# Nanobody swaps against a YkuS family protein

The target is a YkuS family protein from Clostridia.

Target sequence: MDRIVAVDEDLSSLKEALEEHGYSVVGLGEGDIKKAHAVVVSGMDQNIMLMEDIKTKVPVFSAEGKTQREIIEDLEEYFENLH

Starting nanobody, numbered sequentially rather than by an antibody scheme: QVQLVESGGGLVQAGGSLRLSCAASGRTSSLYAIGWFRQAQGKEREFVATIVWRSGSTYYTNSVKGRFTISRDDATNTVYLQMNSLKPEDTAIYYCAAQFPYIPNGYSDPDEYKYWGQGTQVTVSS

This is the structural model for those sequences.
Amino acid sequence: MDRIVAVDEDLSSLKEALEEHGYSVVGLGEGDIKKAHAVVVSGMDQNIMLMEDIKTKVPVFSAEGKTQREIIEDLEEYFENLH
Amino acid sequence: QVQLVESGGGLVQAGGSLRLSCAASGRTSSLYAIGWFRQAQGKEREFVATIVWRSGSTYYTNSVKGRFTISRDDATNTVYLQMNSLKPEDTAIYYCAAQFPYIPNGYSDPDEYKYWGQGTQVTVSS
Repeated sequence: MDRIVAVDEDLSSLKEALEEHGYSVVGLGEGDIKKAHAVVVSGMDQNIMLMEDIKTKVPVFSAEGKTQREIIEDLEEYFENLH
Repeated sequence: QVQLVESGGGLVQAGGSLRLSCAASGRTSSLYAIGWFRQAQGKEREFVATIVWRSGSTYYTNSVKGRFTISRDDATNTVYLQMNSLKPEDTAIYYCAAQFPYIPNGYSDPDEYKYWGQGTQVTVSS
């Protein structure tokens, strides 16, 4: 199953790394978030309010204080546990 | 992976107080919220309170507002539930649970919490 990850536009190097790991990457538009299987944001406080306003239950991961590798590990662990 | 261990349950008289603790260990930097749920005999697990890890925002079910207070200690990765003015209706197994990843609008839904403790019994006698 191809996974769609919505990523904050400020995280451009993460987008490339995710694509190398087989993910389809989209932005943080409302339509993009609604079709995504996960969302990665650069900061939680402001983006938590945005995600709650969209009324979606898509999982949200924060890049704050994490390396690219740590973010990818979080996503891989989450998706592996869905099987 | 995250482990949650509850403590502080017990038997208390109506009107009394208890403080529950939930100690988190493992990959705790990935946690976004820790909350408390309770399950009385013969009933479904119900939401009690949640605290969002980074922001400190708190949410409570209506029946405990003004009586229960959720808080956290960053230094020990521990979340507390201070329960005051306890009633027999508060009798239940209390579970702490953690969200990873954050699930918007899911703070009161037990299905949106990935990690769970074993539970601690709270019994309030009249």

All complexes described here were modeled, and all binding outcomes are predictions drawn from those models, not measurements.

## R27L and G106A

Swapping R27L in CDR1 together with G106A in CDR3 was predicted to improve binding greatly. R27 had formed salt bridges with target D74 and E77, whereas L27 made no lasting contact. A106 rested against target K57, an interaction the glycine had lacked.

The whole nanobody also shifted. Its Y32 left target M44 and S62, while its S30 gained a hydrogen bond to target E64 and its L31 settled against target I48 and V60. The new placement may have outweighed the lost salt bridges, though neither swap could be credited alone. This variant became the running best.

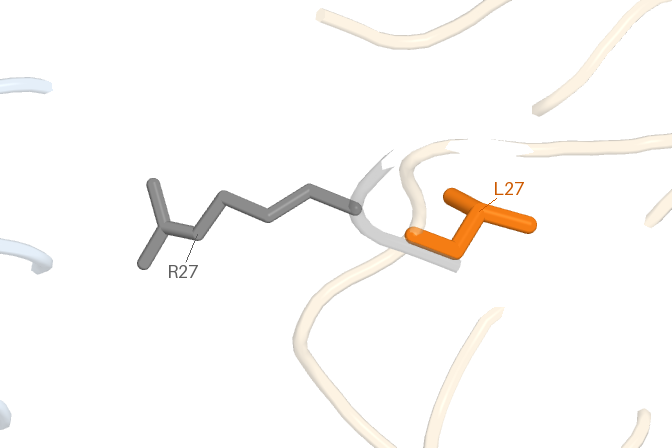
R27L, with the old binder laid onto the new pose, the old side chain gray and the new one orange; target residues, blue in these close-ups, are too distant to appear. The close-ups each come from a single predicted structure, whose polar contacts are dashed; the text follows the consensus of the predictions, so the two can differ.

## A33L and F100G

Computed binding fell sharply with A33L in CDR1 and F100G in CDR3, and the variant could not be placed reliably on the target. Neither old residue had a persistent target contact in the running best, so contacts did not explain the loss. Added bulk at 33 or glycine's flexibility at 100 may have disturbed the loops. Both swaps were dropped.

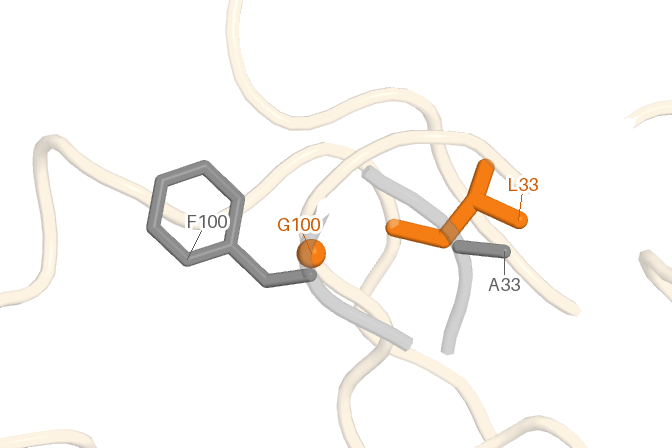
A33L and F100G, with no target residue near enough to be drawn.

## F100L

On its own, F100L was predicted to be beneficial. Neither phenylalanine nor leucine at this CDR3 position touched the target consistently, leaving the gain without a direct explanation. Leucine may support the loop better, being smaller than the ring while retaining a hydrophobic side chain that glycine lacks. L100 joined the running best.

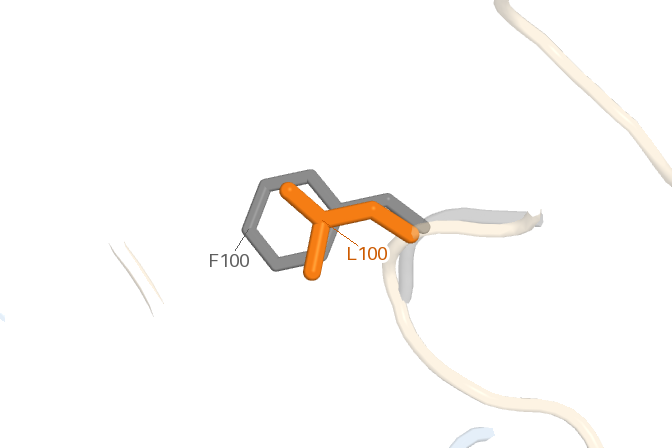
F100L, with no target residue within drawing distance.

## Y59W and Y102W

Computed binding went up with Y59W in CDR2 and Y102W in CDR3. Binder Y59 had only grazed target E52, while W59 lay against it. Y102 had contacted target I48 and E52, hydrogen bonding to the latter. W102 gave up that bond but extended its packing to target M51 and V60, and it kept the backbone hydrogen bond with V60.

Nearby, binder I103 gained contact with target V58 and binder N105 with target T56, while binder P104 lost E52. The broader indole rings plausibly covered this partly hydrophobic surface better, although their contributions were not separated. Both were carried forward.

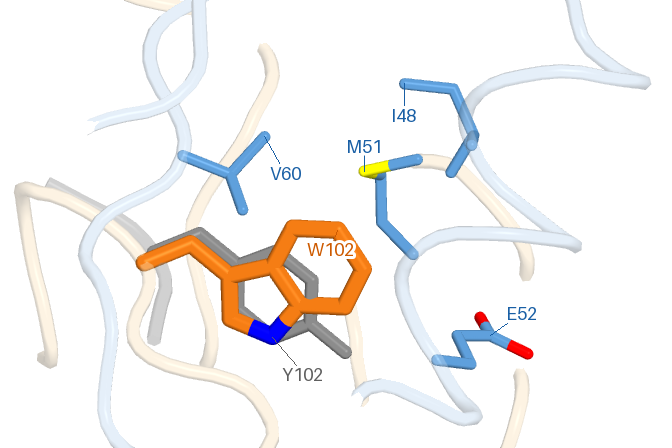
Y102W beside target I48, M51, E52 and V60.

## R54Y and N105I

The predicted effect of R54Y in CDR2 with N105I in CDR3 was strongly negative, and no dependable complex emerged. R54 had formed salt bridges with target D45 and E64, hydrogen bonded to the backbone of target G43 and leaned on target I48. N105 had hydrogen bonded to the backbone of target I54 and touched target T56. Tyrosine lacks the positive charge and isoleucine the polar amide, so either could have been responsible. The running best was unchanged.

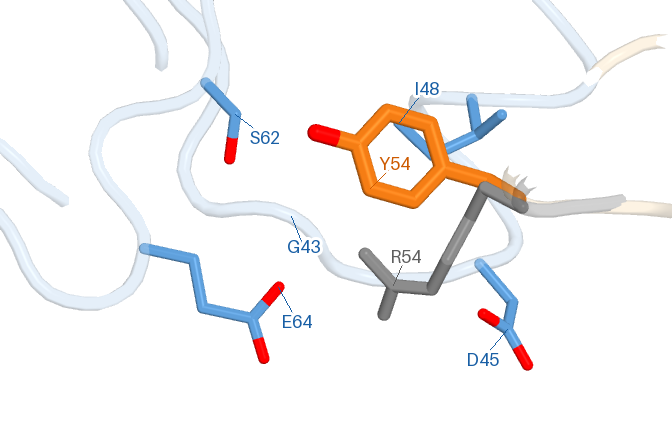
R54Y, laid onto the earlier design's pose, near target G43, D45, I48, S62 and E64.

## L27R and W102Y

The reversions L27R and W102Y were together predicted to impair binding severely, leaving the nanobody's placement uncertain. W102 had covered target I48, M51, E52 and V60, and a smaller ring would probably cover less. L27 had no regular target contact, but arginine there had belonged to the original pose and might have fitted the shifted one poorly. Neither reversion was kept.

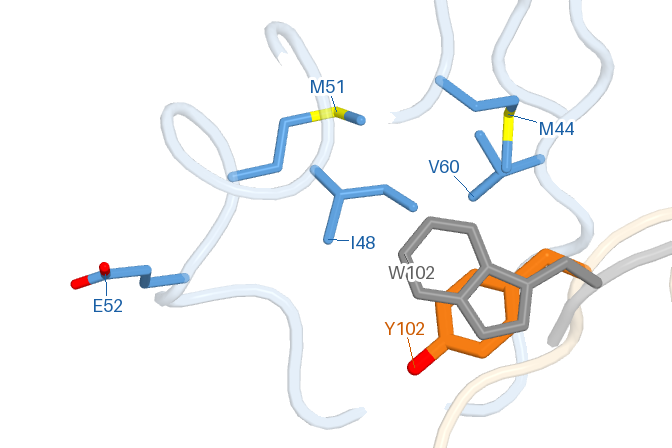
W102Y among target M44, I48, M51, E52 and V60.

## S30I and P104I

Combining S30I in CDR1 with P104I in CDR3 was predicted to be highly deleterious, and modeling gave no trustworthy arrangement. S30 had hydrogen bonded to target E64, which an isoleucine side chain cannot do. P104 had nestled against target M51 and V60; isoleucine is also hydrophobic, but lacks the ring that restrains the backbone. Either change could have mattered, and both were set aside.

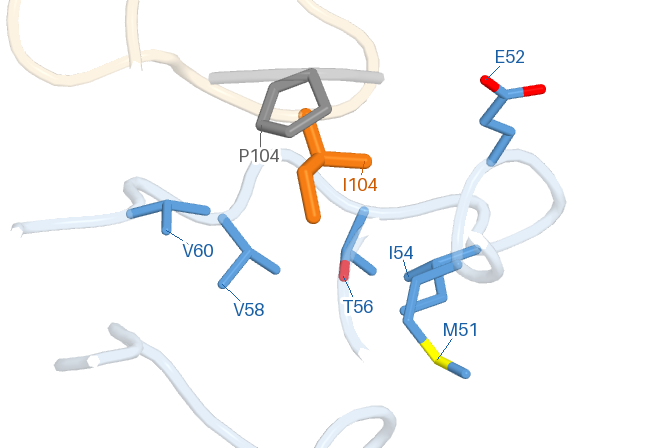
P104I near target M51, E52, I54, T56, V58 and V60.

## S30T

S30T was predicted to be neutral. Threonine kept the hydrogen bond that serine made to target E64, suggesting that this CDR1 position could accept an extra methyl group while the hydroxyl remained. With no clear gain, the running best retained serine.

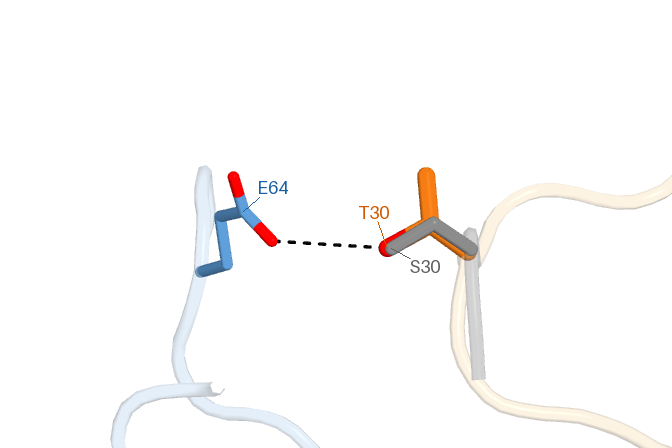
S30T next to target E64.

## W102Y and A106G

Computed binding dropped steeply when W102Y was paired with A106G, and the complex could no longer be modeled with confidence. These CDR3 swaps shrank the ring facing target I48, M51, E52 and V60 and removed the methyl group that met target K57. Glycine may also have loosened the loop. The loss could not be assigned to one swap, so the running best kept both W102 and A106.

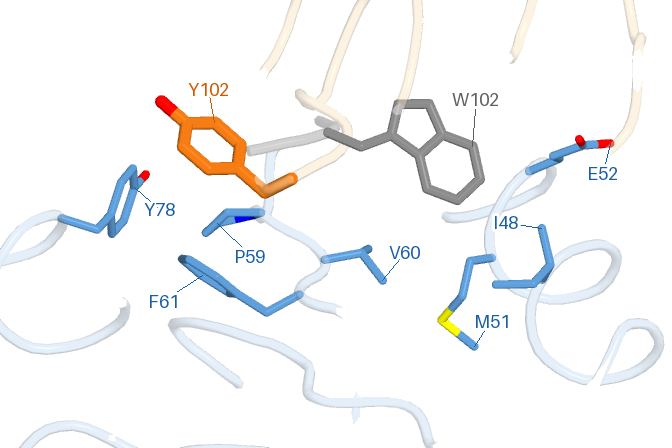
W102Y, laid onto the earlier design's pose, with target I48, M51, E52, P59, V60, F61 and Y78.

## R54S

The single swap R54S was predicted to be harmful. Arginine had reached target D45 and E64 with its charge, the backbone of G43 with a hydrogen bond, and I48 with its long side chain. Serine merely brushed I48. This isolated the value of R54 and suggested that the acidic patch favors a long, positive side chain, which neither serine nor tyrosine supplies. Arginine stayed.

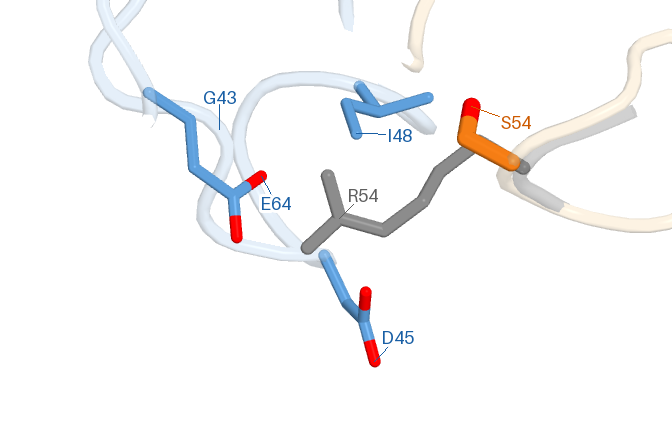
R54S facing target G43, D45, I48 and E64.

## D109W and E112D

D109W and E112D, both in CDR3, were jointly predicted to be very harmful, with no convincing placement on the target. D109 had formed a salt bridge with target K57, and E112 had lain against the same lysine. Tryptophan removed a complementary charge and added bulk, while aspartate kept the charge at 112 but shortened its reach. Disruption around K57 was a plausible cause, and the pair was discarded.

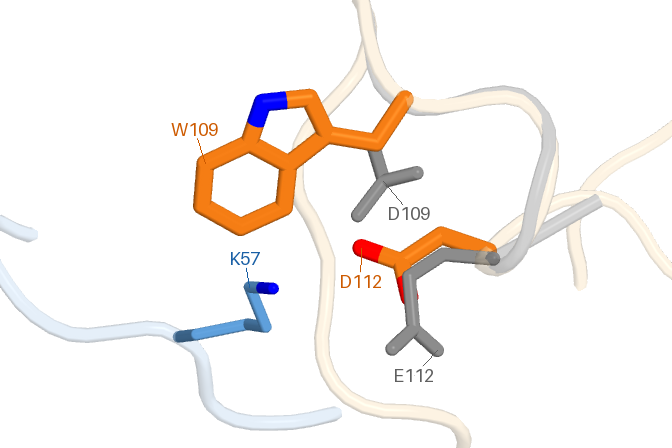
D109W and E112D, laid onto the earlier design's pose, around target K57.

## P101L

For P101L alone, the predicted effect was large and negative, and the binding geometry became uncertain. This CDR3 proline had sat against target P59, F61 and Y78. Since leucine is also hydrophobic, the result suggested that proline's compact shape or its hold on the backbone was important, especially just before W102 and its backbone bond to target V60. The running best kept P101.

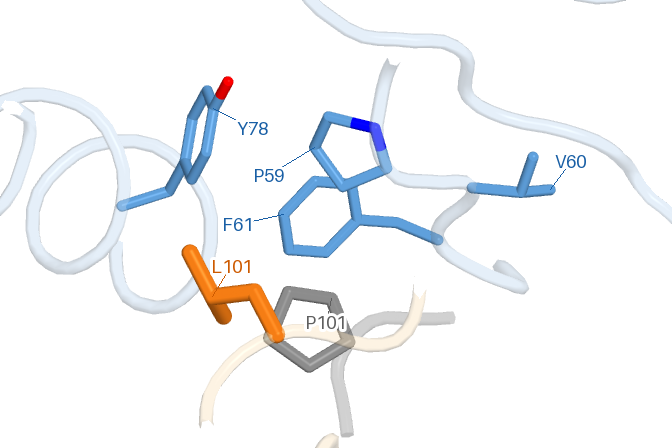
P101L against target P59, V60, F61 and Y78.

## L31I and S55H

Making L31I in CDR1 and S55H in CDR2 was predicted to impair binding heavily. L31 had contacted target I48, V60 and S62, but I31 retained only S62. S55 had hydrogen bonded to target E52, whereas H55 lay against target I48 and M49 instead. Binder S30 gained a hydrogen bond to target S62, and binder A106 lost target K57.

Isoleucine branches closer to the backbone than leucine, which may have limited its reach, and histidine's new packing may have been a poor trade for the polar bond. Neither effect was isolated, and neither swap was adopted.

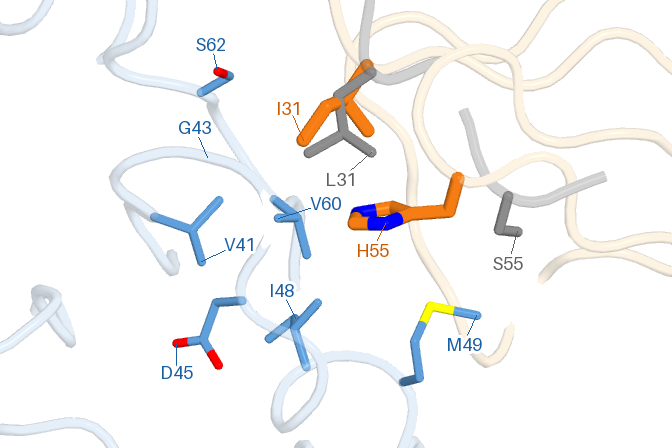
L31I and S55H with target V41, G43, D45, I48, M49, V60 and S62.

## I103W

I103W was predicted to be strongly deleterious, yielding no well-defined complex. In CDR3, I103 had fitted along target K57, V58 and P59. Tryptophan was probably too bulky for that space, even though it was accommodated next door at 102. Isoleucine remained in the running best.

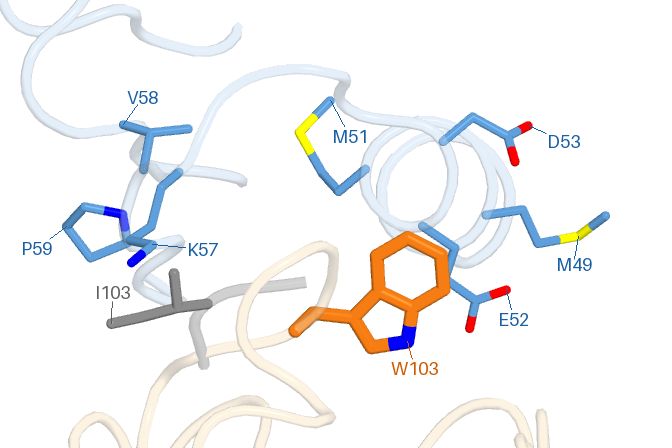
I103W, laid onto the earlier design's pose, near target M49, M51, E52, D53, K57, V58 and P59.

## R54S and W102Y

With R54S and W102Y together, computed binding went down. S54 only skimmed target D45 and I48, losing arginine's salt bridges and its hydrogen bond to target G43. Y102 hydrogen bonded to target E52 and preserved the backbone bond with target V60, but lost tryptophan's packing against I48, M51 and V60. Binder P104 regained E52, and binder N105 lost target T56.

R54S alone had also lowered computed binding, so tyrosine's share was unclear. Because this complex held together, the steeper predicted losses in the other W102Y variants probably involved their accompanying swaps, L27R and A106G. This variant was not carried forward.

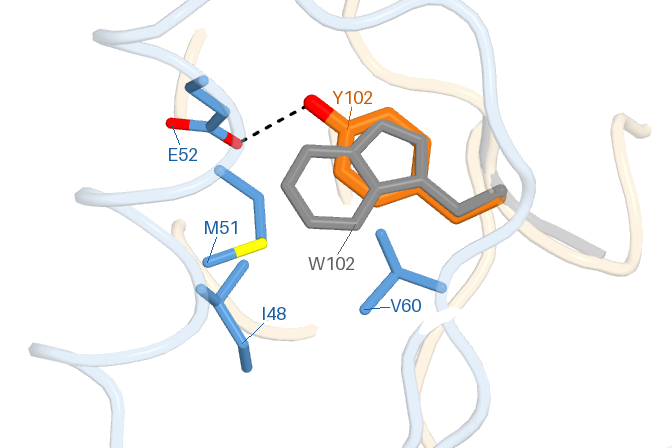
W102Y alongside target I48, M51, E52 and V60.

## P104G and K114R

The CDR3 pair P104G and K114R was predicted to impair binding greatly, and its position on the target was unresolved. Glycine removed the ring that had met target M51 and V60 and freed the backbone. K114 had only fleeting contact with target E77, and arginine preserved its charge. P104G was therefore the likelier cause, although it was never tried alone. The running best stood.

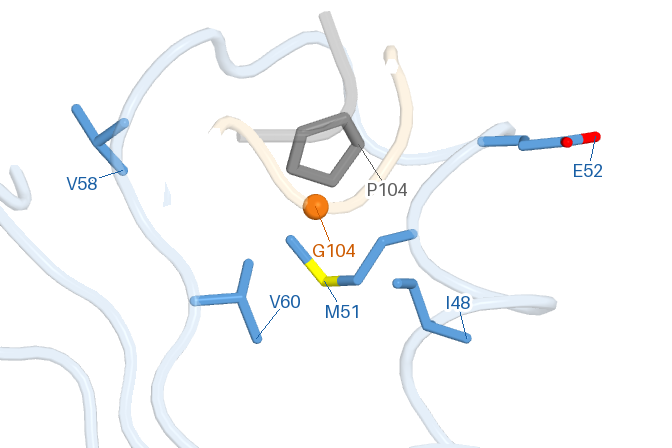
P104G near target I48, M51, E52, V58 and V60.

## The overall best design

The best design carried R27L, Y59W, F100L, Y102W and G106A. Its complex was modeled with confidence, and its predicted binding was far better than that of the starting nanobody.

Final sequence: QVQLVESGGGLVQAGGSLRLSCAASGLTSSLYAIGWFRQAQGKEREFVATIVWRSGSTWYTNSVKGRFTISRDDATNTVYLQMNSLKPEDTAIYYCAAQLPWIPNAYSDPDEYKYWGQGTQVTVSS

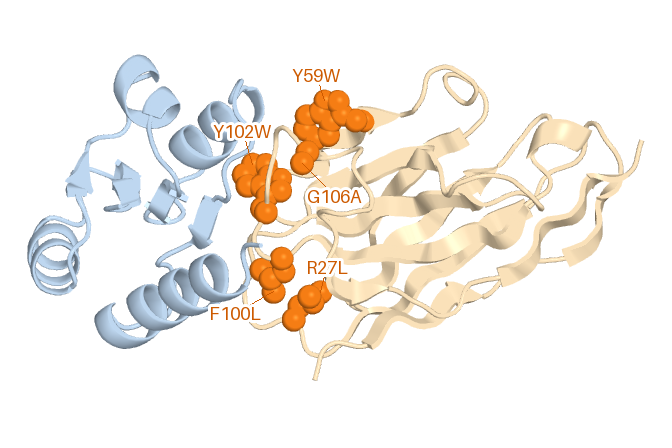
The whole final complex, with the target pale blue, the binder pale orange and side chains that differ from the start shown as orange spheres.

## What this target wants from a binder

The predictions favor a closely fitted hydrophobic CDR3. Binder P101 meets target P59, F61 and Y78, and I103 follows target K57 to P59. W102 covers target I48, M51, E52 and V60 while bonding to the V60 backbone. Binder P104 and L31 add packing around V60, though the evidence for these two, and for tryptophan at 102, comes from paired swaps.

Around this core, the models favor complementary polar groups: arginine at binder 54 for target D45 and E64, and serine or threonine at binder 30 for E64. Target E52 takes hydrogen bonds from binder S55 and S57 and packing from binder W59. Binder N105 bonds to the target I54 backbone, while acidic D109 and E112 join A106 around target K57. Leucine is favored at binder 100 despite making no lasting contact.

The clearest swaps to avoid are P101L, I103W and R54S, each predicted to be harmful alone. Paired swaps also caution against glycine at binder 100, 104 or 106, and against removing the polar partners of target E52, K57 and E64. The predictions reward side chains whose shape and charge match their site, and extra hydrophobic bulk only where there appears to be room.